Scientist: The target is a UPF0332 protein from Cytophagales, possibly just one domain of it. Its sequence is: MRKSKAETIAYRLAKARQDQADAGTLSTVGSWNGAVNRLYYAAFHAVSALLLQQDIVVKSHVGAKGLFELHFIKTGRIDRKWSKFYTRLFENRNDSDYEDFAVFTADDVLPLIPETDELIGLINALIQEN

The starting design is a 79-residue minibinder: MLTKEERLKSLKEQLKKAKKIKKKGIKILERLHKEAIQEEMPNPDEYYKKSRKQFLKLVNGKIASLKKQIKEAKEEIKK

Co-folded model of the target and the binder:
Amino acid sequence: MRKSKAETIAYRLAKARQDQADAGTLSTVGSWNGAVNRLYYAAFHAVSALLLQQDIVVKSHVGAKGLFELHFIKTGRIDRKWSKFYTRLFENRNDSDYEDFAVFTADDVLPLIPETDELIGLINALIQEN
Amino acid sequence: MLTKEERLKSLKEQLKKAKKIKKKGIKILERLHKEAIQEEMPNPDEYYKKSRKQFLKLVNGKIASLKKQIKEAKEEIKK
Repeated sequence: MRKSKAETIAYRLAKARQDQADAGTLSTVGSWNGAVNRLYYAAFHAVSALLLQQDIVVKSHVGAKGLFELHFIKTGRIDRKWSKFYTRLFENRNDSDYEDFAVFTADDVLPLIPETDELIGLINALIQEN
Repeated sequence: MLTKEERLKSLKEQLKKAKKIKKKGIKILERLHKEAIQEEMPNPDEYYKKSRKQFLKLVNGKIASLKKQIKEAKEEIKK
């Protein structure tokens, strides 16, 4: 009854899609801080699924970032621009969730939505190639 | 251009959608709160309260505006 590796990957990809949809829901009413939080988690779950396909288990948010860099960016398997983008989401989530309650605007968040979808689509395609 | 009846129908559908978004948004923010607590992030309650207050102000304002527009649209049909 335990989840297989494939089932766990599918579960994490489903969570990524749920977070994308949730960011969209919050964005429709201008709830930008919540939206940016959900965009980060969408990317995090997709990256975690990708790493698990390589038998790499993610145990922390910092770990996910570092392992994504090591196994996919430095190797050239994923373009370096996606490292910069993932780092931006990671930093935006920290700013939105922590002490200063950074105020995000439509201009800050709206461009991130299609870019996050593009990243998750790329990850999906890499997973499906195997 | 929409007829008066078509505009009223469209406004009613927008109101139904806004009410669904309100329910969805509350659940999304509750999950966000649970995640922040589980991850032991600093100030998880304050972040949640501010995010929820911001969300509710926006969505309730939209619902109130739609209800006003529906009232006005019904009055225009009576003319």

How does it sit?

Colleague: The structures are computed, and every effect comes from comparing predicted interfaces, with nothing measured. On the binder's first helix, Ile28 packs against the target's Asp22, Thr25, Leu26 and Arg38, while Arg31, Glu35 and Glu39 form salt bridges. In the following loop, Met41 and Pro42 rest on the target's Tyr98. The second helix brings Tyr47 to the target's Phe101, and Phe55 to its Leu26 and Val29.

Scientist: What does the first step do, with Ile28 to Gly and Tyr47 to His?

Colleague: The modelled interaction gets much weaker, and the binder has no reliable placement. Glycine removes the side chain that lay against the target's Thr25 and Leu26. Histidine shrinks the ring that packed on its Ser96, Asp97 and Phe101 and hydrogen-bonded to Asp97. Either swap could be responsible, and the starting design remains the parent, the design we build on and compare with.

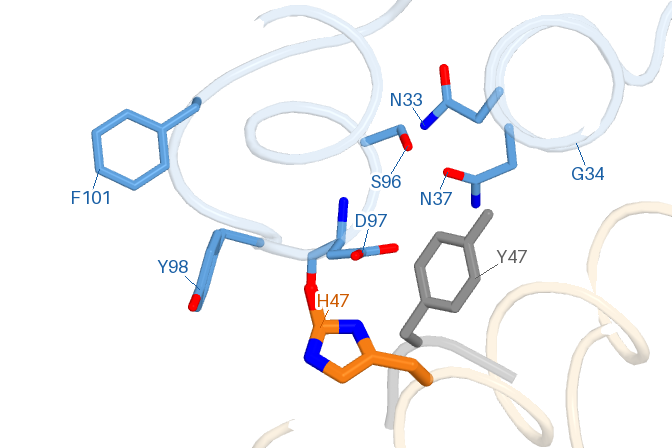
Tyr47 to His near the target's Asp97, Tyr98 and Phe101, with the old side chain gray, the new one orange and target residues blue. In every panel, a dashed line is a polar contact in that particular model; the text follows the consensus of the predictions, so the two can differ.

Scientist: What about Met41 to Glu, in the loop?

Colleague: That greatly weakens the modelled interaction. Methionine lies against the target's Arg93, Asp97 and Tyr98, and with glutamate no dependable pose emerges. Trading flexible, nonpolar packing for a charge near Asp97 may be costly in this parent, so the swap is dropped.

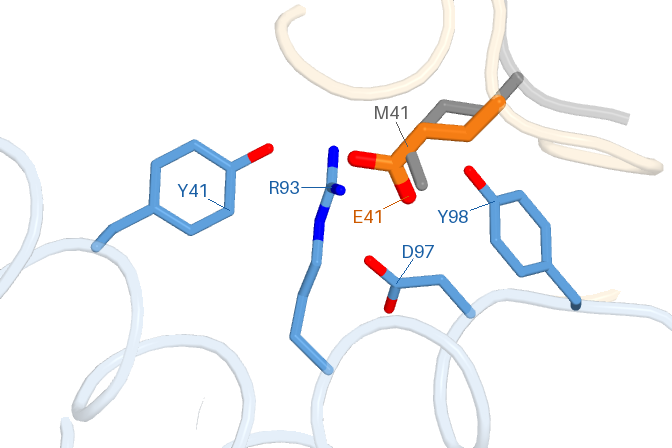
Met41 to Glu, overlaid on the earlier pose, with the target's Arg93, Asp97 and Tyr98.

Scientist: And Pro42 to Val together with Lys50 to Ile?

Colleague: The modelled interaction is weaker, and the parent stays. Proline packed on the target's Tyr98, but valine finds no lasting contact. Lysine lay on its Phe101, whereas isoleucine only grazes Ser31 and Gly34. The binder shifts, pressing its Ile21 onto the target while its Ile28 leaves Leu26 and Arg38. Losing those aromatic partners may let it slide, though the swaps can't be separated.

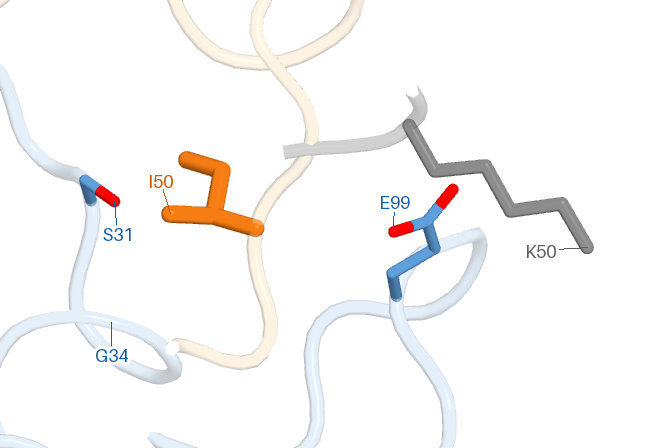
Lys50 to Ile, with the old binder overlaid on the new pose, near the target's Ser31, Gly34 and Glu99.

Scientist: What happens with Glu39 to Asp, on the first helix?

Colleague: The modelled interaction gets stronger, making this the new parent. Aspartate keeps the hydrogen bonds to the target's Tyr41 and His61, but gives up packing on Tyr41 and, in this structure, the salt bridge to Arg93. Elsewhere, the binder's Glu35 gains packing on Tyr41 and its Gln54 hydrogen-bonds to Asn33, while Met41 and Tyr47 lose some packing. The shorter acid may let its neighbors settle more comfortably.

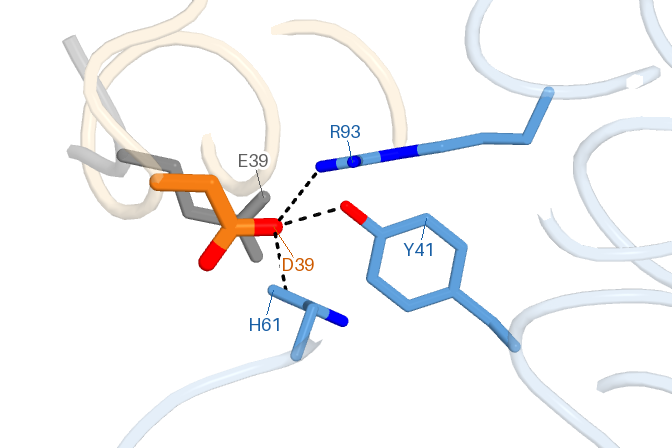
Glu39 to Asp beside the target's Tyr41, His61 and Arg93.

Scientist: Next, Ile21 to Val with Arg31 to Lys?

Colleague: The pair strengthens the modelled interaction, and both swaps carry forward. Valine brushes the target's Thr25, Thr28 and Val29, much as isoleucine did. Arginine formed a salt bridge with its Asp22, and lysine reaches Asp19 as well, despite the like charge of Arg38 nearby. Sharing a positive charge between those acids is a plausible benefit, but neither swap is tested alone.

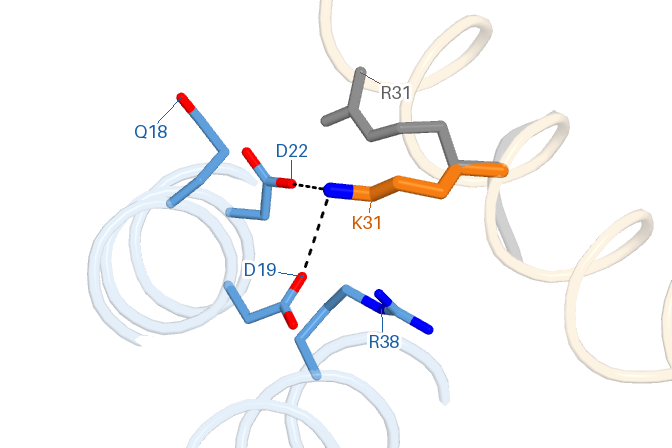
Arg31 to Lys among the target's Asp19, Asp22 and Arg38.

Scientist: What does Ile28 to Gly do by itself?

Colleague: It leaves the modelled interaction far weaker, with no trustworthy pose. Isoleucine fills the space between the target's Asp22, Thr25, Leu26 and Arg38. Glycine would leave a gap there, and it also favors helices poorly. This swap alone could have accounted for the first step's result. Isoleucine stays.

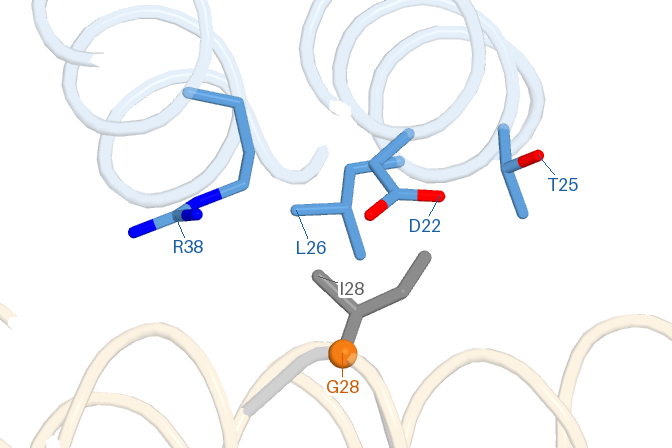
Ile28 to Gly, overlaid on the earlier pose, with the target's Asp22, Thr25, Leu26 and Arg38.

Scientist: On the second helix, how does Phe55 to Trp fare?

Colleague: The modelled interaction weakens sharply, so it isn't kept. Phenylalanine rests on the target's Leu26, Val29 and Ser31, and with tryptophan the binder's position becomes uncertain. The larger ring system may not fit that largely nonpolar patch.

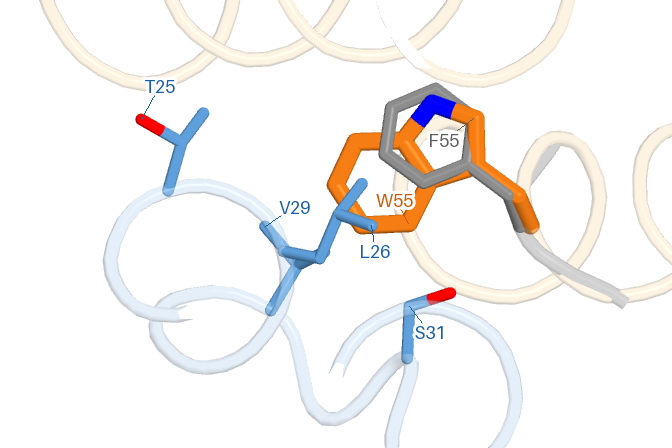
Phe55 to Trp, overlaid on the earlier pose, with the target's Leu26, Val29 and Ser31.

Scientist: And Phe55 to Tyr?

Colleague: Much weaker in the model too, leaving the parent unchanged. The ring still packs on the target's Leu26 and Val29 but loses Ser31, and the binder's Gln54 comes away from Asn33. Those are modest changes for such a drop. Tyrosine and tryptophan both add bulk and a polar group, so I infer that this site tolerates one or both poorly.

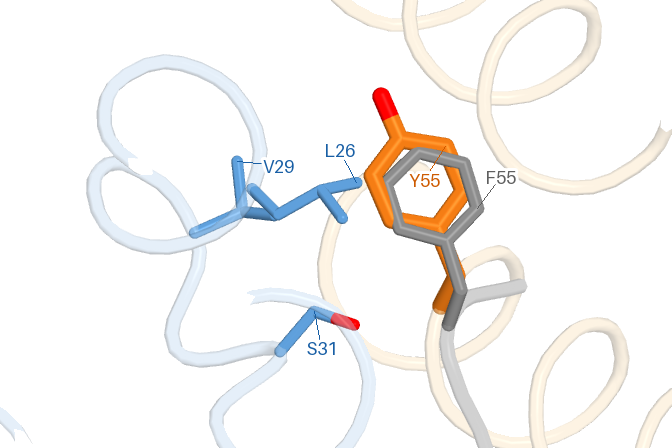
Phe55 to Tyr against the target's Leu26, Val29 and Ser31.

Scientist: What comes of Ile28 to Glu plus Met41 to Ile?

Colleague: A far weaker modelled interaction, without a convincing pose, and neither swap is retained. Glutamate would put an acid where isoleucine packed against the target's Leu26 and acidic Asp22. In the loop, a branched isoleucine may not reach Arg93 and Asp97 as methionine did. This step can't apportion the loss.

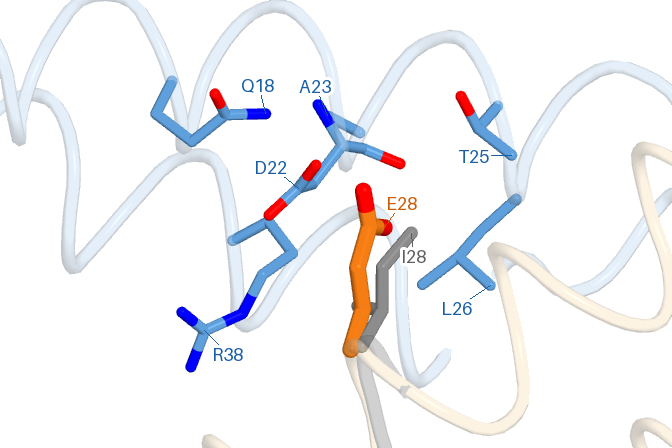
Ile28 to Glu, overlaid on the earlier pose, near the target's Asp22, Leu26 and Arg38.

Scientist: How about Glu35 to Ile?

Colleague: The modelled interaction becomes much weaker, and no clear placement survives. Glutamate forms a salt bridge with the target's Arg38 and packs on its Tyr41, though it also sits near the like charge of Asp19. Isoleucine would remove that repulsion but cannot pair with arginine. The salt bridge seems to matter more, and glutamate stays.

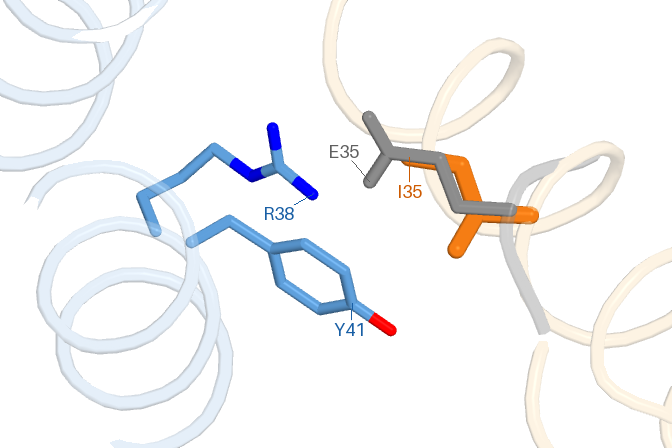
Glu35 to Ile beside the target's Arg38 and Tyr41.

Scientist: What if the swap is Ile28 to Thr?

Colleague: The modelled interaction is far weaker, again with no reliable pose. Threonine branches like isoleucine but is shorter and carries a hydroxyl. Branching alone apparently can't replace the nonpolar bulk lying against the target's Thr25 and Leu26. The parent stands.

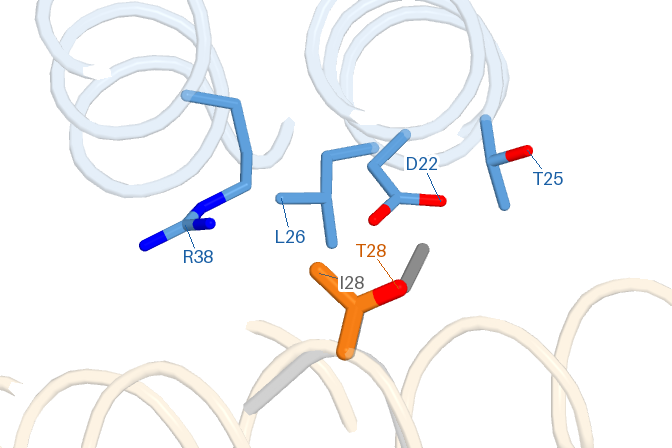
Ile28 to Thr, overlaid on the earlier pose, with the target's Asp22, Thr25, Leu26 and Arg38.

Scientist: And Val21 to Ala?

Colleague: That makes the modelled interaction much weaker, so valine stays. Both residues only skim the target's Thr25, Thr28 and Val29, and those contacts don't explain the loss. On the binder's second helix, Phe55 loses the target's Ser31, Leu58 loses Gly30 and Gln54 loses Asn33, while Lys62 gains Val29. Perhaps some bulk at position 21 helps keep that helix seated.

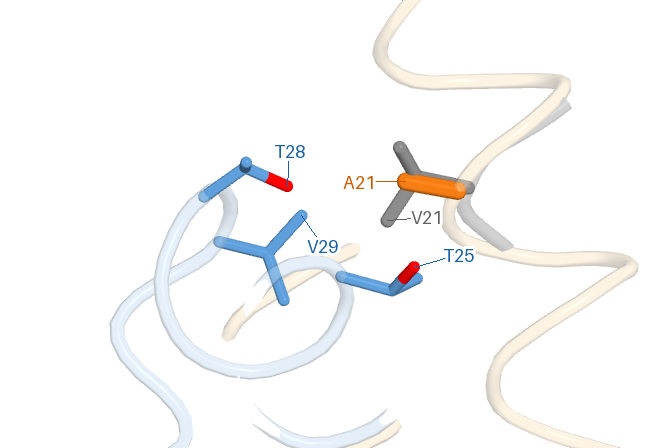
Val21 to Ala near the target's Thr25, Thr28 and Val29.

Scientist: What does Pro42 to Gly do alongside Phe55 to Tyr?

Colleague: Together they greatly weaken the modelled interaction and are set aside. Glycine hardly reaches the target's Tyr98, where proline packed, and may loosen the loop. Tyrosine keeps Leu26, Val29 and Ser31 this time, so losing Ser31 is unlikely to be the whole explanation for its earlier result. Since tyrosine is costly alone, glycine's share is unknown.

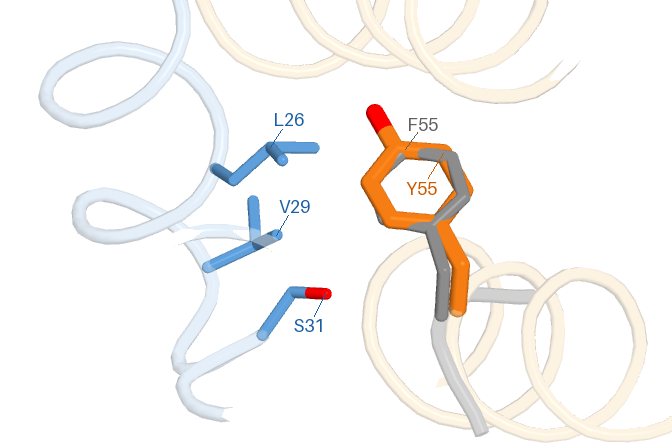
Phe55 to Tyr with the target's Leu26, Val29 and Ser31.

Scientist: How does Tyr47 to Ser with Val59 to Lys turn out?

Colleague: The modelled interaction comes out far weaker, with the pose unresolved. Serine removes the ring lying on the target's Ser96, Asp97 and Phe101, and lysine puts a charge where valine met its nonpolar Val29. Either could unseat the second helix, and neither carries forward.

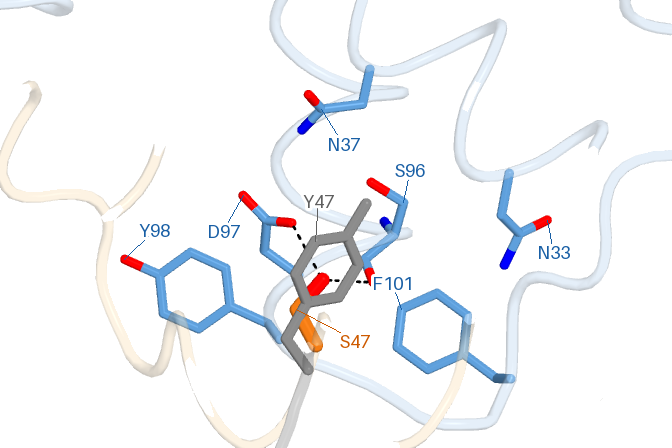
Tyr47 to Ser near the target's Ser96, Asp97 and Phe101.

Scientist: On the first helix, what about Leu32 to Ser?

Colleague: The modelled interaction gets stronger, and this becomes the parent. Leucine merely packed on the target's Asn37, whereas serine hydrogen-bonds to Asn37 and Arg38. The binder's Lys31 also gains packing on Arg38, and its Ala36 and Met41 on Tyr98, though Gln54 leaves Asn33. A small hydroxyl side chain probably suits these polar neighbors and lets the helix nestle closer.

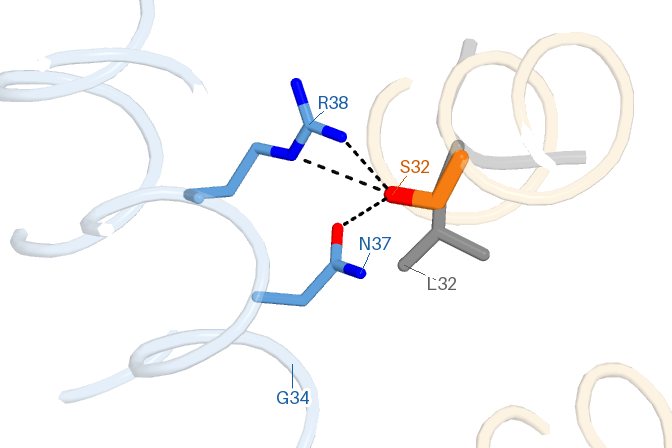
Leu32 to Ser beside the target's Gly34, Asn37 and Arg38.

Scientist: What does Met41 to Glu do in this parent?

Colleague: The modelled interaction is essentially unchanged, so methionine stays. It packs here on the target's Arg93, Asn94 and Tyr98. Glutamate instead packs and forms a salt bridge with Arg93 and hydrogen-bonds to His61, while the binder's Asp39 loses the Arg93 bridge it had regained. The gains and losses may cancel. This swap was very costly in the starting design, so the intervening changes seem to make it tolerable.

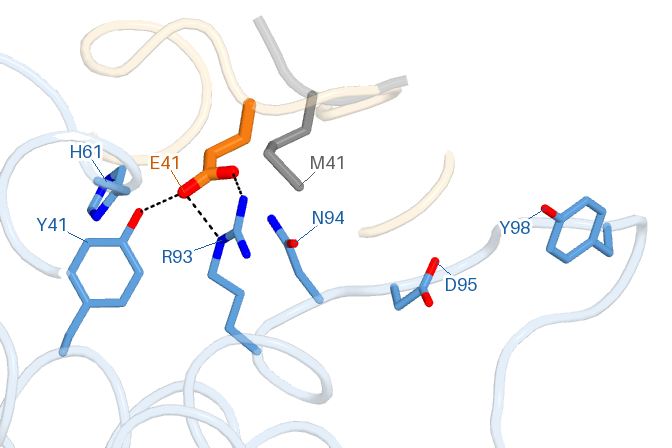
Met41 to Glu among the target's His61, Arg93, Asn94 and Tyr98.

Scientist: And Lys17 to Glu?

Colleague: The modelled interaction holds about level. Neither residue makes a persistent contact with the target, which is probably why reversing the charge matters so little. The parent keeps lysine.

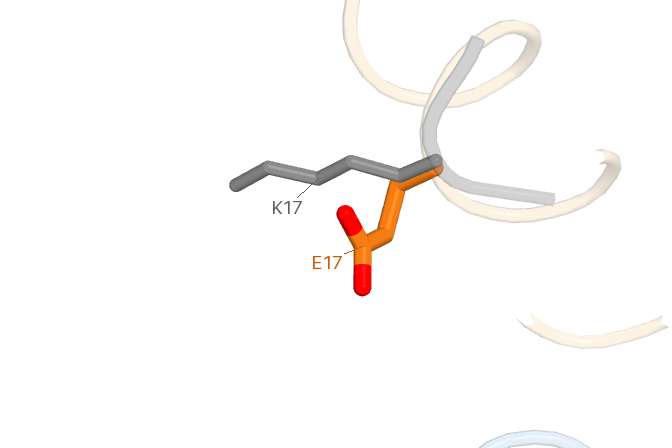
Lys17 to Glu, with no target residue close enough to be drawn.

Scientist: What about Ile28 to Glu on its own?

Colleague: Much weaker in the model, with no dependable pose, so it is dropped. Glutamate might have paired with the target's Arg38, but it would also approach Asp22 and replace the nonpolar packing on Thr25 and Leu26. Like glycine and threonine, it lacks isoleucine's hydrophobic bulk, the simplest explanation for all three results.

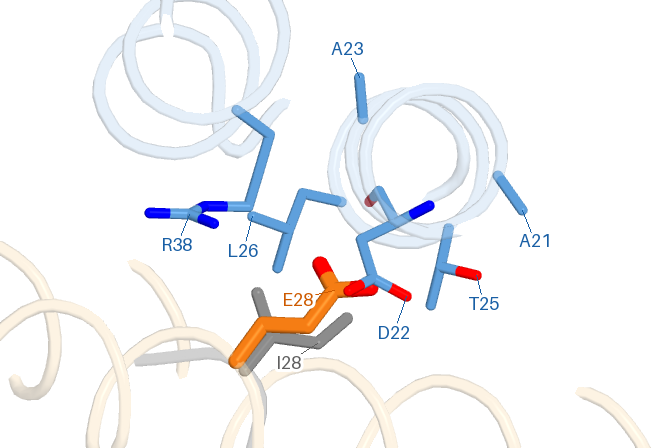
Ile28 to Glu, overlaid on the earlier pose, with the target's Asp22, Thr25, Leu26 and Arg38.

Scientist: Which design comes out best overall?

Colleague: The one carrying Ile21 to Val, Arg31 to Lys, Leu32 to Ser and Glu39 to Asp. Its interface is confidently predicted, and its modelled interaction is far stronger than the starting design's. Its sequence is: MLTKEERLKSLKEQLKKAKKVKKKGIKILEKSHKEAIQDEMPNPDEYYKKSRKQFLKLVNGKIASLKKQIKEAKEEIKK

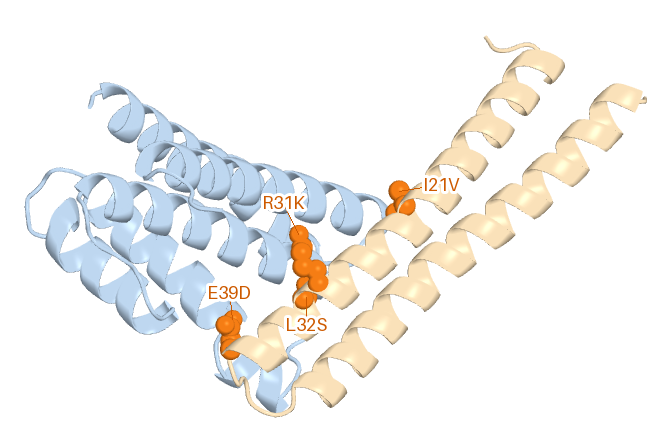
The final complex, with the target pale blue, the binder pale orange and side chains that differ from the start as orange spheres.

Scientist: So what does this target want from a binder?

Colleague: The predictions favor closely fitted nonpolar side chains around the target's Thr25, Leu26 and Val29: the binder's Ile28 and Phe55, supported by Val21. Along the polar stretch, they favor Ser32 hydrogen-bonding to the target's Asn37 and Arg38, Glu35 pairing with Arg38, and the short Asp39 meeting Tyr41, His61 and Arg93. Lys31 suits the target's Asp19 and Asp22, though its benefit is seen only together with Val21.

The binder's Pro42, Tyr47 and Lys50 cover the target's Tyr98 and Phe101 and look worth keeping, although they change only in paired swaps. Methionine is the safer choice at position 41, where tolerance of an acid depends on the parent. The predictions argue against small or polar residues at 28, larger or more polar rings at 55, shrinking 21 to alanine, and trading the acid at 35 for a nonpolar side chain.